# Shaping a nanobody against futalosine hydrolase

The target is futalosine hydrolase from Prolixibacteraceae: MKILFVAATCFELKLFLENLEEIEGENSPVSHYRWHDLEIDLIVTGVGLSFTTYHLTRLLQKEKYDLVINAGIAGSFYDELSIGTVVNITSEQFGDLGIEEPGGFKTLFQAGFLKEDQFPFQGGKLLNPHFNESIELPNVNGLSVNVSHGCDETIDKLKINFDADVESMEGAAVFYVCLMEDVPFLEIRAISNFVESRDTTKWDIPTALENLTDELLKILRNFATVPQIS

The starting nanobody, numbered sequentially along its chain, is: QVQLVESGGALVQPGGSLRLSCAASGRTFSINQMRWYRQAPGKEREWVAYIIFLLDLKLYEDSVKGRFTISRDDARNTVYLQMNSLKPEDTAVYYCAAVDLERDDVYVYWGQGTQVTVSS

Co-folded model of the target and the binder:
Amino acid sequence: MKILFVAATCFELKLFLENLEEIEGENSPVSHYRWHDLEIDLIVTGVGLSFTTYHLTRLLQKEKYDLVINAGIAGSFYDELSIGTVVNITSEQFGDLGIEEPGGFKTLFQAGFLKEDQFPFQGGKLLNPHFNESIELPNVNGLSVNVSHGCDETIDKLKINFDADVESMEGAAVFYVCLMEDVPFLEIRAISNFVESRDTTKWDIPTALENLTDELLKILRNFATVPQIS
Amino acid sequence: QVQLVESGGALVQPGGSLRLSCAASGRTFSINQMRWYRQAPGKEREWVAYIIFLLDLKLYEDSVKGRFTISRDDARNTVYLQMNSLKPEDTAVYYCAAVDLERDDVYVYWGQGTQVTVSS
Repeated sequence: MKILFVAATCFELKLFLENLEEIEGENSPVSHYRWHDLEIDLIVTGVGLSFTTYHLTRLLQKEKYDLVINAGIAGSFYDELSIGTVVNITSEQFGDLGIEEPGGFKTLFQAGFLKEDQFPFQGGKLLNPHFNESIELPNVNGLSVNVSHGCDETIDKLKINFDADVESMEGAAVFYVCLMEDVPFLEIRAISNFVESRDTTKWDIPTALENLTDELLKILRNFATVPQIS
Repeated sequence: QVQLVESGGALVQPGGSLRLSCAASGRTFSINQMRWYRQAPGKEREWVAYIIFLLDLKLYEDSVKGRFTISRDDARNTVYLQMNSLKPEDTAVYYCAAVDLERDDVYVYWGQGTQVTVSS
């Protein structure tokens, strides 16, 4: 079984990768790992929707993967999703893809450039069709943005306009590409901060990455076969 | 604690179809994968198809891809192998296996097997 991990930065998965056996070879475009009987490749795409879309699409044209896992950190819109919580993101939306008018922001769907049920969209959302109850994590709705928000007025508008629990800068690109390429996928993120006024000293990235690592290893055990030595 | 019972093995002509069943019973709550293997006479047991319950992910060995389909019925704790366009080289004893991943251990439970013979 061959799994592709997608991350914006190598730092987000460093602790996780320390649990894997690194395989010698070319580290471009992917780095190669093994965990039990699992082959694991890592692609680091850079931060943002455009970079993620480009690099992931090109890779999926050249290599076949049984599963794509997008992993990293996220901001929470709500206090109920506290720092250090690991979540399974089951839907994504583009948070800043639209038209600003005097009456406010309109999505491409609200402006009539896309139909809400135009593949791969359903009700204007990207849904994970492989969602099931076997993942023992909170299931949440994601919002992907090109601008990390730190203004209270802008954040309030996002909460009104979108049904989203968490914010990232890559998730919707991974959903879009994997749906278009018909590849199974997950988006697993740890809450590192609340989406609020910019104060990165309140962020807890070390706790988020430790918890992310633990949950990613737990997920990987579902795919591994370790022969029982008799 | 987990019992697997295969059924549906038969003699079939080349190009024919057959459906195998594997019913699981007992302590099944920690089973996260079910698999089909086959063993031809004088050969080692080889992988045929996997179903991983997380995401309902299905994997096939290259020689059976497009001809065989694995599926499950969660309500009955049963996994199926639909075998189409059967060839003489598909002749084997087919085994069901269930994978139980505990925190520190991996357990594999085996059925008794069911004979499939593809012959004119």

All structures and binding changes described here are computed predictions, not experimental observations.

## CDR2 and its surroundings

The first design is L54Q/L59Q. Binder Leu54 rests against target Ser134, Ile135, Asn222 and Phe223, and binder Leu59 against target Met1 and Asp66. With these replacements, predicted affinity falls, so the starting sequence remains the running best. No reliable pose emerges, but polar glutamines may suit these partly hydrophobic surfaces poorly.

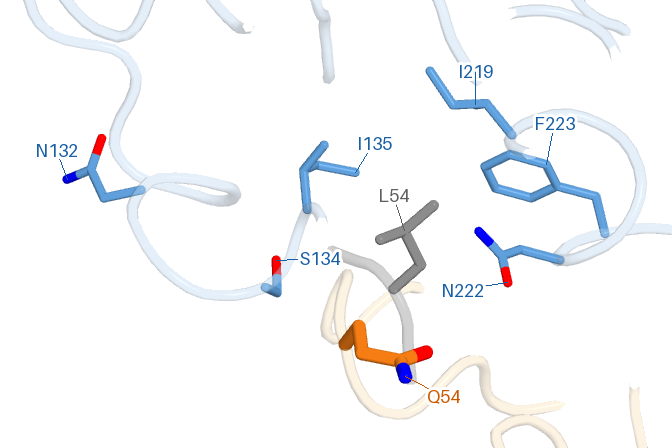
L54Q near target Ile135, Asn222 and Phe223, with the old side chain gray, the new one orange and target residues blue. In every panel, a dashed line is a polar contact in that particular model; the text goes by what most predictions agree on, which may be fewer bonds.

In L57D/E102D, binder Leu57 starts against target Met1, Pro184 and Phe223, while the backbone of CDR3 Glu102 hydrogen-bonds to target Arg221. Following these replacements, the nanobody is predicted to bind more weakly, and neither is kept. Its placement is uncertain, though burying aspartate among nonpolar groups would plausibly be costly.

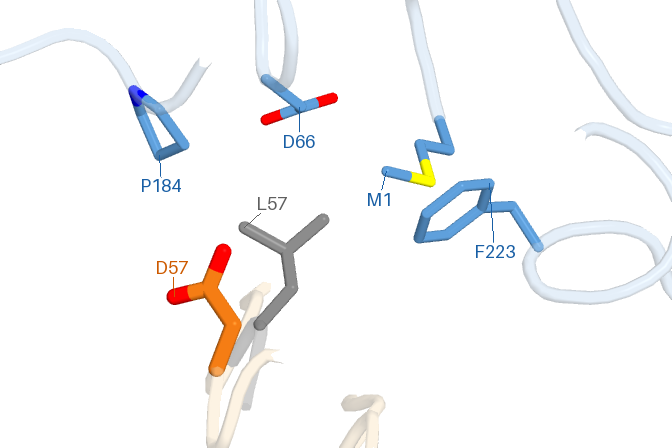
L57D beside target Met1, Asp66, Pro184 and Phe223.

## The rim and the target's C-terminal stretch

N32K/V108A alters two peripheral positions: CDR1 Asn32 grazes target Arg221 and Asn222, and CDR3 Val108 grazes target Gln228. The prediction reads as a gain for binding, and this becomes the running best. Both new residues remain marginal contacts, and binder Arg35 loses its hydrogen bond to target Thr225, so the contacts do not explain the gain.

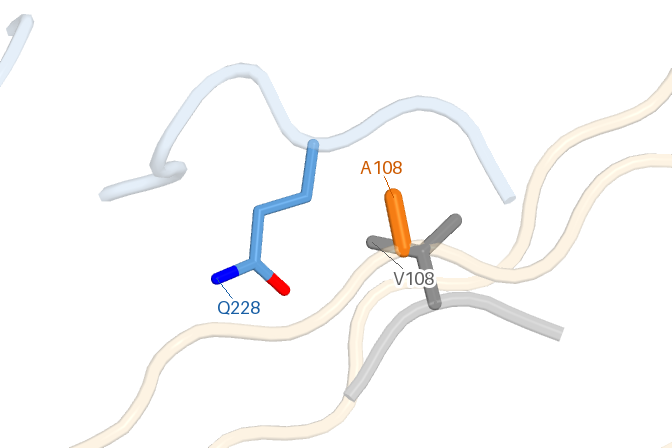
V108A beside target Gln228.

Next comes L57I/V106L, where binder Leu57 touches target Pro184 and CDR3 Val106 touches target Thr225 and Val226. The computed effect on binding, judged against the running best, is an improvement, and both replacements carry forward. Ile57 adds target Met1. Leu106 reaches target Trp35, His36, Arg221 and Thr225, while its backbone hydrogen-bonds to Thr225 and Val226. Broader packing probably helps, although either replacement could be responsible.

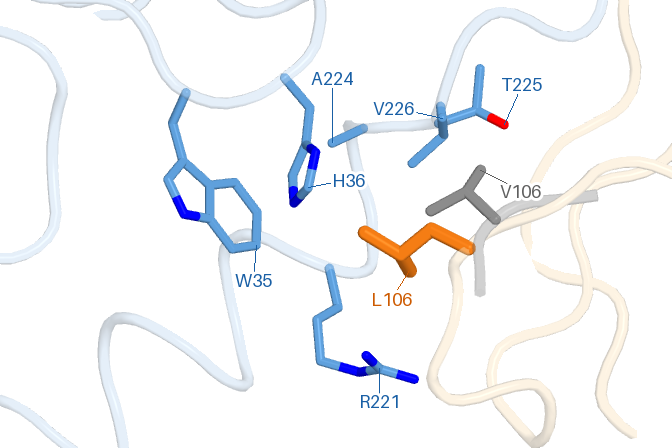
V106L among target Trp35, His36, Arg221, Thr225 and Val226.

## Packing by CDR2 and CDR3

K32E/L55F/L101F spans all three loops. Binder Lys32 brushes target Asn222, binder Leu55 nestles against target Leu67, His130 and Leu186, and binder Leu101 meets target Arg221 through packing and a backbone hydrogen bond. As modeled, the combination appears to impair binding severely, and it is discarded. No dependable pose shows why, though the larger aromatic rings may not fit.

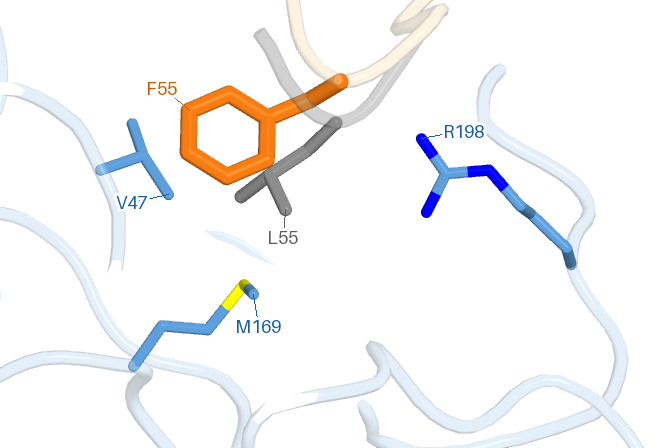
L55F, with the old binder laid onto the new pose, and target Val47, Met169 and Arg198.

Before I57L/L59F/D104W, binder Ile57 touches target Met1 and Pro184, binder Leu59 touches target Met1 and Asp66, and the backbone of binder Asp104 hydrogen-bonds to target Arg221. According to the prediction, this design is about as good at holding the target, so the running best stands. Phe59 keeps leucine's partners, Leu57 trades target Met1 for Phe223, and Trp104 covers target Trp35, His36, Arg221, Ala224 and Val226. Losses elsewhere, including the salt bridge from binder Arg35 to target Asp37, may offset that packing.

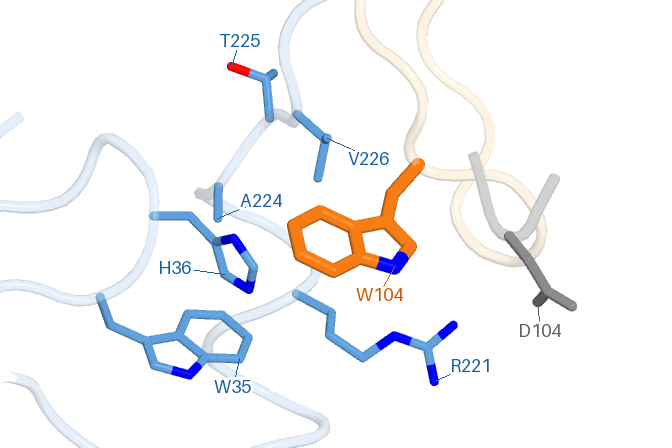
D104W, with the old binder laid onto the new pose, near target Trp35, His36 and Arg221.

I52V/V99I/D104E makes conservative replacements. Binder Ile52 lies against target Met1 and Phe223, binder Val99 against target Thr225, and binder Asp104 has its backbone bond to target Arg221. With these changes, predicted affinity rises, giving a new running best. Val52 loses Met1, while Ile99 and Glu104 preserve their predecessors' contacts, leaving no evident cause for the rise.

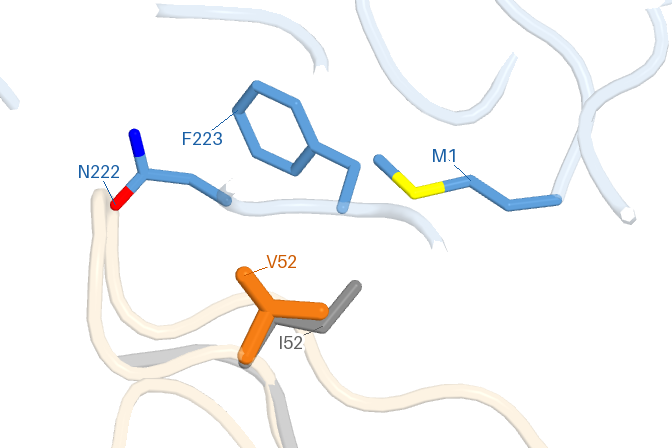
I52V beside target Met1, Asn222 and Phe223.

F53L/L55V shrinks two CDR2 side chains. Binder Phe53 hydrogen-bonds through its backbone to target Asn132, and binder Leu55 contacts target Leu67, His130 and Leu186. Following these replacements, the nanobody is expected to bind far more weakly, and both are dropped. Leu53 retains the backbone bond, but Val55 exchanges target Leu67 for Phe223. Valine may be too short here, although losing the ring at position 53 could also matter.

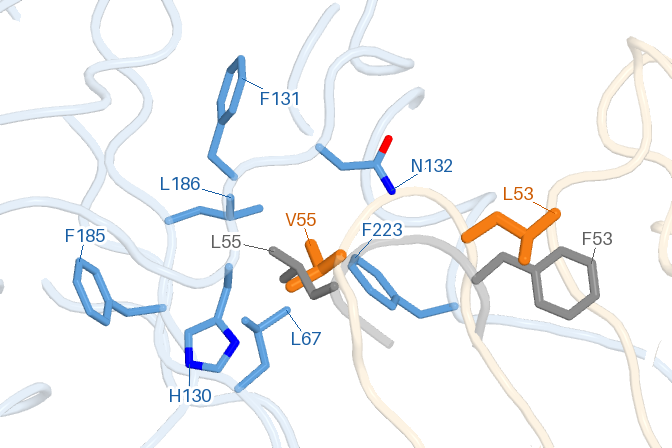
F53L/L55V near target Leu67, His130, Asn132 and Leu186.

## Around target Arg221

In D56N/L101V/R103D, CDR2 Asp56 begins without a stable target partner. Binder Leu101 and Arg103 both make backbone hydrogen bonds to target Arg221, and the leucine also leans on target Arg221 and Asn222. The modeled result amounts to a gain for binding, and all three replacements stay. Val101 retains packing against Arg221, while Asn56 and Asp103 make no lasting contact. Binder Tyr37 and Ile99 now engage target Ile229, suggesting an indirect benefit. Removing positive charge near Arg221 may also help.

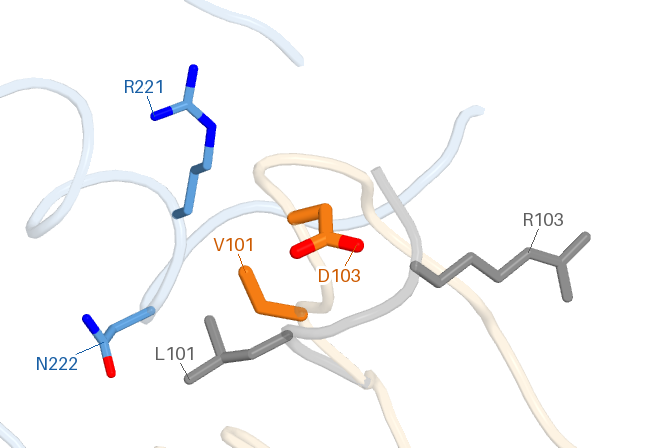
L101V/R103D beside target Arg221 and Asn222.

Y50T/L54F/L106D changes both size and polarity. Binder Tyr50 skims target Met1, binder Leu54 contacts target Ile135, Asn222 and Phe223, and binder Leu106 contacts target Arg221, Ala224 and Thr225. The predicted effect on binding is a large reduction, leaving the running best unchanged. Thr50 has no steady partner, but Phe54 adds target Ser134 and Ile219, and Asp106 forms a salt bridge with Arg221. These gains may not repay the cost of desolvating aspartate or the contacts lost by binder Gln33 and Arg35.

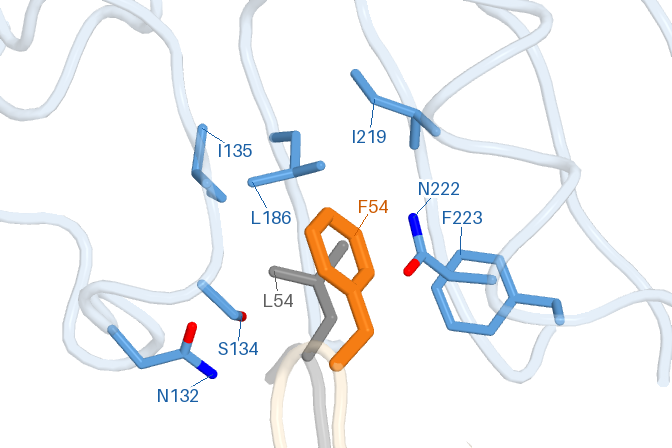
L54F among target Ser134, Ile135, Ile219 and Phe223.

L59N/L106S replaces two binder leucines, the first lying against target Met1 and Asp66, the second against target Arg221, Ala224 and Thr225. In the model, this appears to impair binding greatly, and the design is set aside. Asn59 hydrogen-bonds to Asp66 but leaves Met1, while Ser106 shifts to target Val226 and Gln228. The new polar contacts seem a poor substitute for leucine's nonpolar bulk.

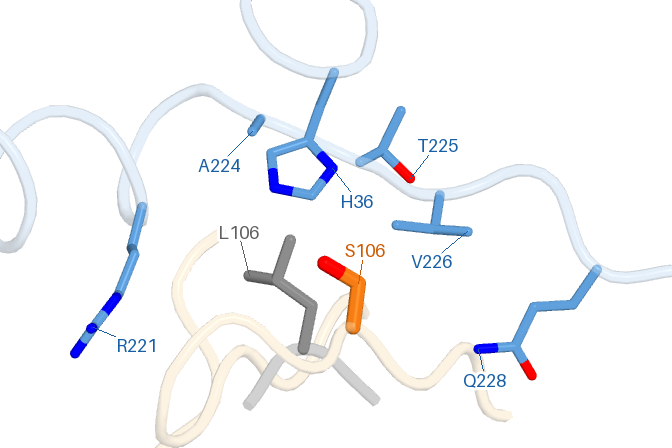
L106S near target Arg221, Thr225, Val226 and Gln228.

## CDR1 and the surface around target Phe223

Before Q33M/V101E, binder Gln33 hydrogen-bonds to the target backbone at Asn222, Phe223 and Ala224, and binder Val101 touches target Arg221. According to the prediction, the pair makes the nanobody worse at holding the target, and it is not retained. Glu101 gains a backbone bond to Arg221, but binder Tyr37 and Ile99 lose target Ile229. Met33 lies against Phe223 and Ala224 without glutamine's hydrogen bonds, a likely contributor to the decline.

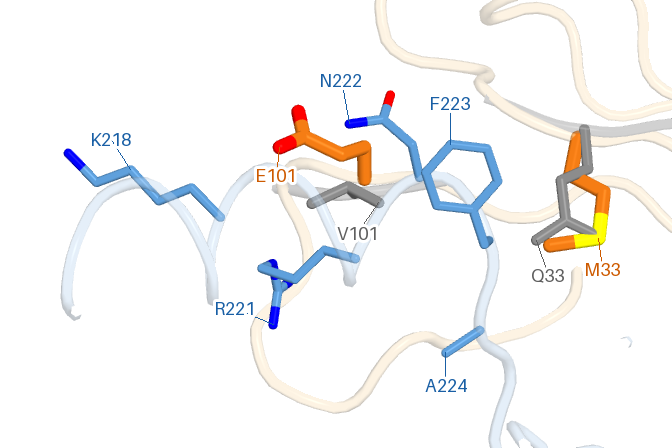
Q33M/V101E beside target Arg221, Asn222, Phe223 and Ala224.

K32V/R35E replaces two basic CDR1 residues. Binder Lys32 contacts target Asn222, while binder Arg35 forms a salt bridge with target Asp37 and rests on target Thr225. With these replacements, computed affinity falls sharply, and the running best stands. Val32 still meets Asn222, but Glu35 loses the bridge and only grazes Thr225. Reversing the charge near an aspartate is the likeliest cause.

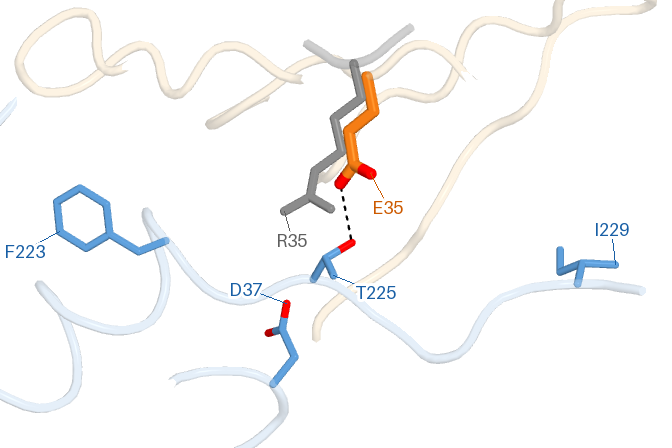
R35E near target Asp37 and Thr225.

In V52T/D100T, binder Val52 starts against target Phe223, while CDR3 Asp100 has no persistent target contact. Following these replacements, the nanobody is predicted to bind more strongly, and both are kept. Thr52, similar in shape to valine, still meets Phe223, and Thr100 remains unengaged, so the contacts leave this gain unexplained.

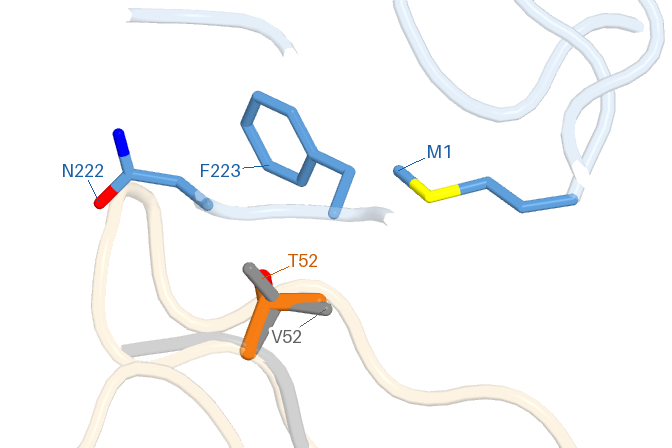
V52T beside target Met1, Asn222 and Phe223.

## The whole interface

The best design overall carries N32K/I52T/D56N/L57I/V99I/D100T/L101V/R103D/D104E/V106L/V108A. It has a confidently modeled interface and is predicted to bind far better than the starting nanobody.

Its sequence is: QVQLVESGGALVQPGGSLRLSCAASGRTFSIKQMRWYRQAPGKEREWVAYITFLLNIKLYEDSVKGRFTISRDDARNTVYLQMNSLKPEDTAVYYCAAITVEDEDLYAYWGQGTQVTVSS

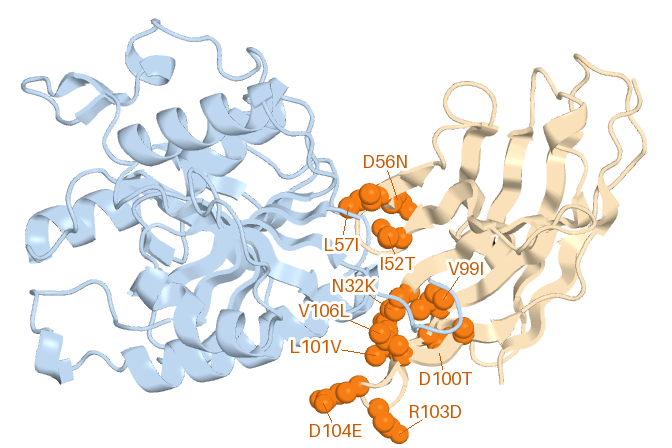
The final complex, with the target pale blue, the binder pale orange and side chains that differ from the start as orange spheres.

Because every design combines replacements, preferences at single positions are inferences. The predictions favor medium-sized aliphatic side chains at binder positions 54, 55, 57 and 59, covering target Met1, Leu67, Ile135, Pro184, Leu186 and Phe223, with a small branched residue at binder position 52. They also favor nonpolar packing by binder Ile99, Val101 and Leu106 along the target's C-terminal stretch. Polar groups suit specific partners: binder Gln33 and Tyr37 bond to the target backbone, while binder Arg35 and Arg72 pair with target Asp37 and Glu133, respectively.

The predictions argue against polar replacements at binder positions 54, 57, 59 and 106, phenylalanine at 54 or 55, and valine at 55. They likewise favor keeping a hydrogen-bonding amide at position 33 and a positive charge at position 35.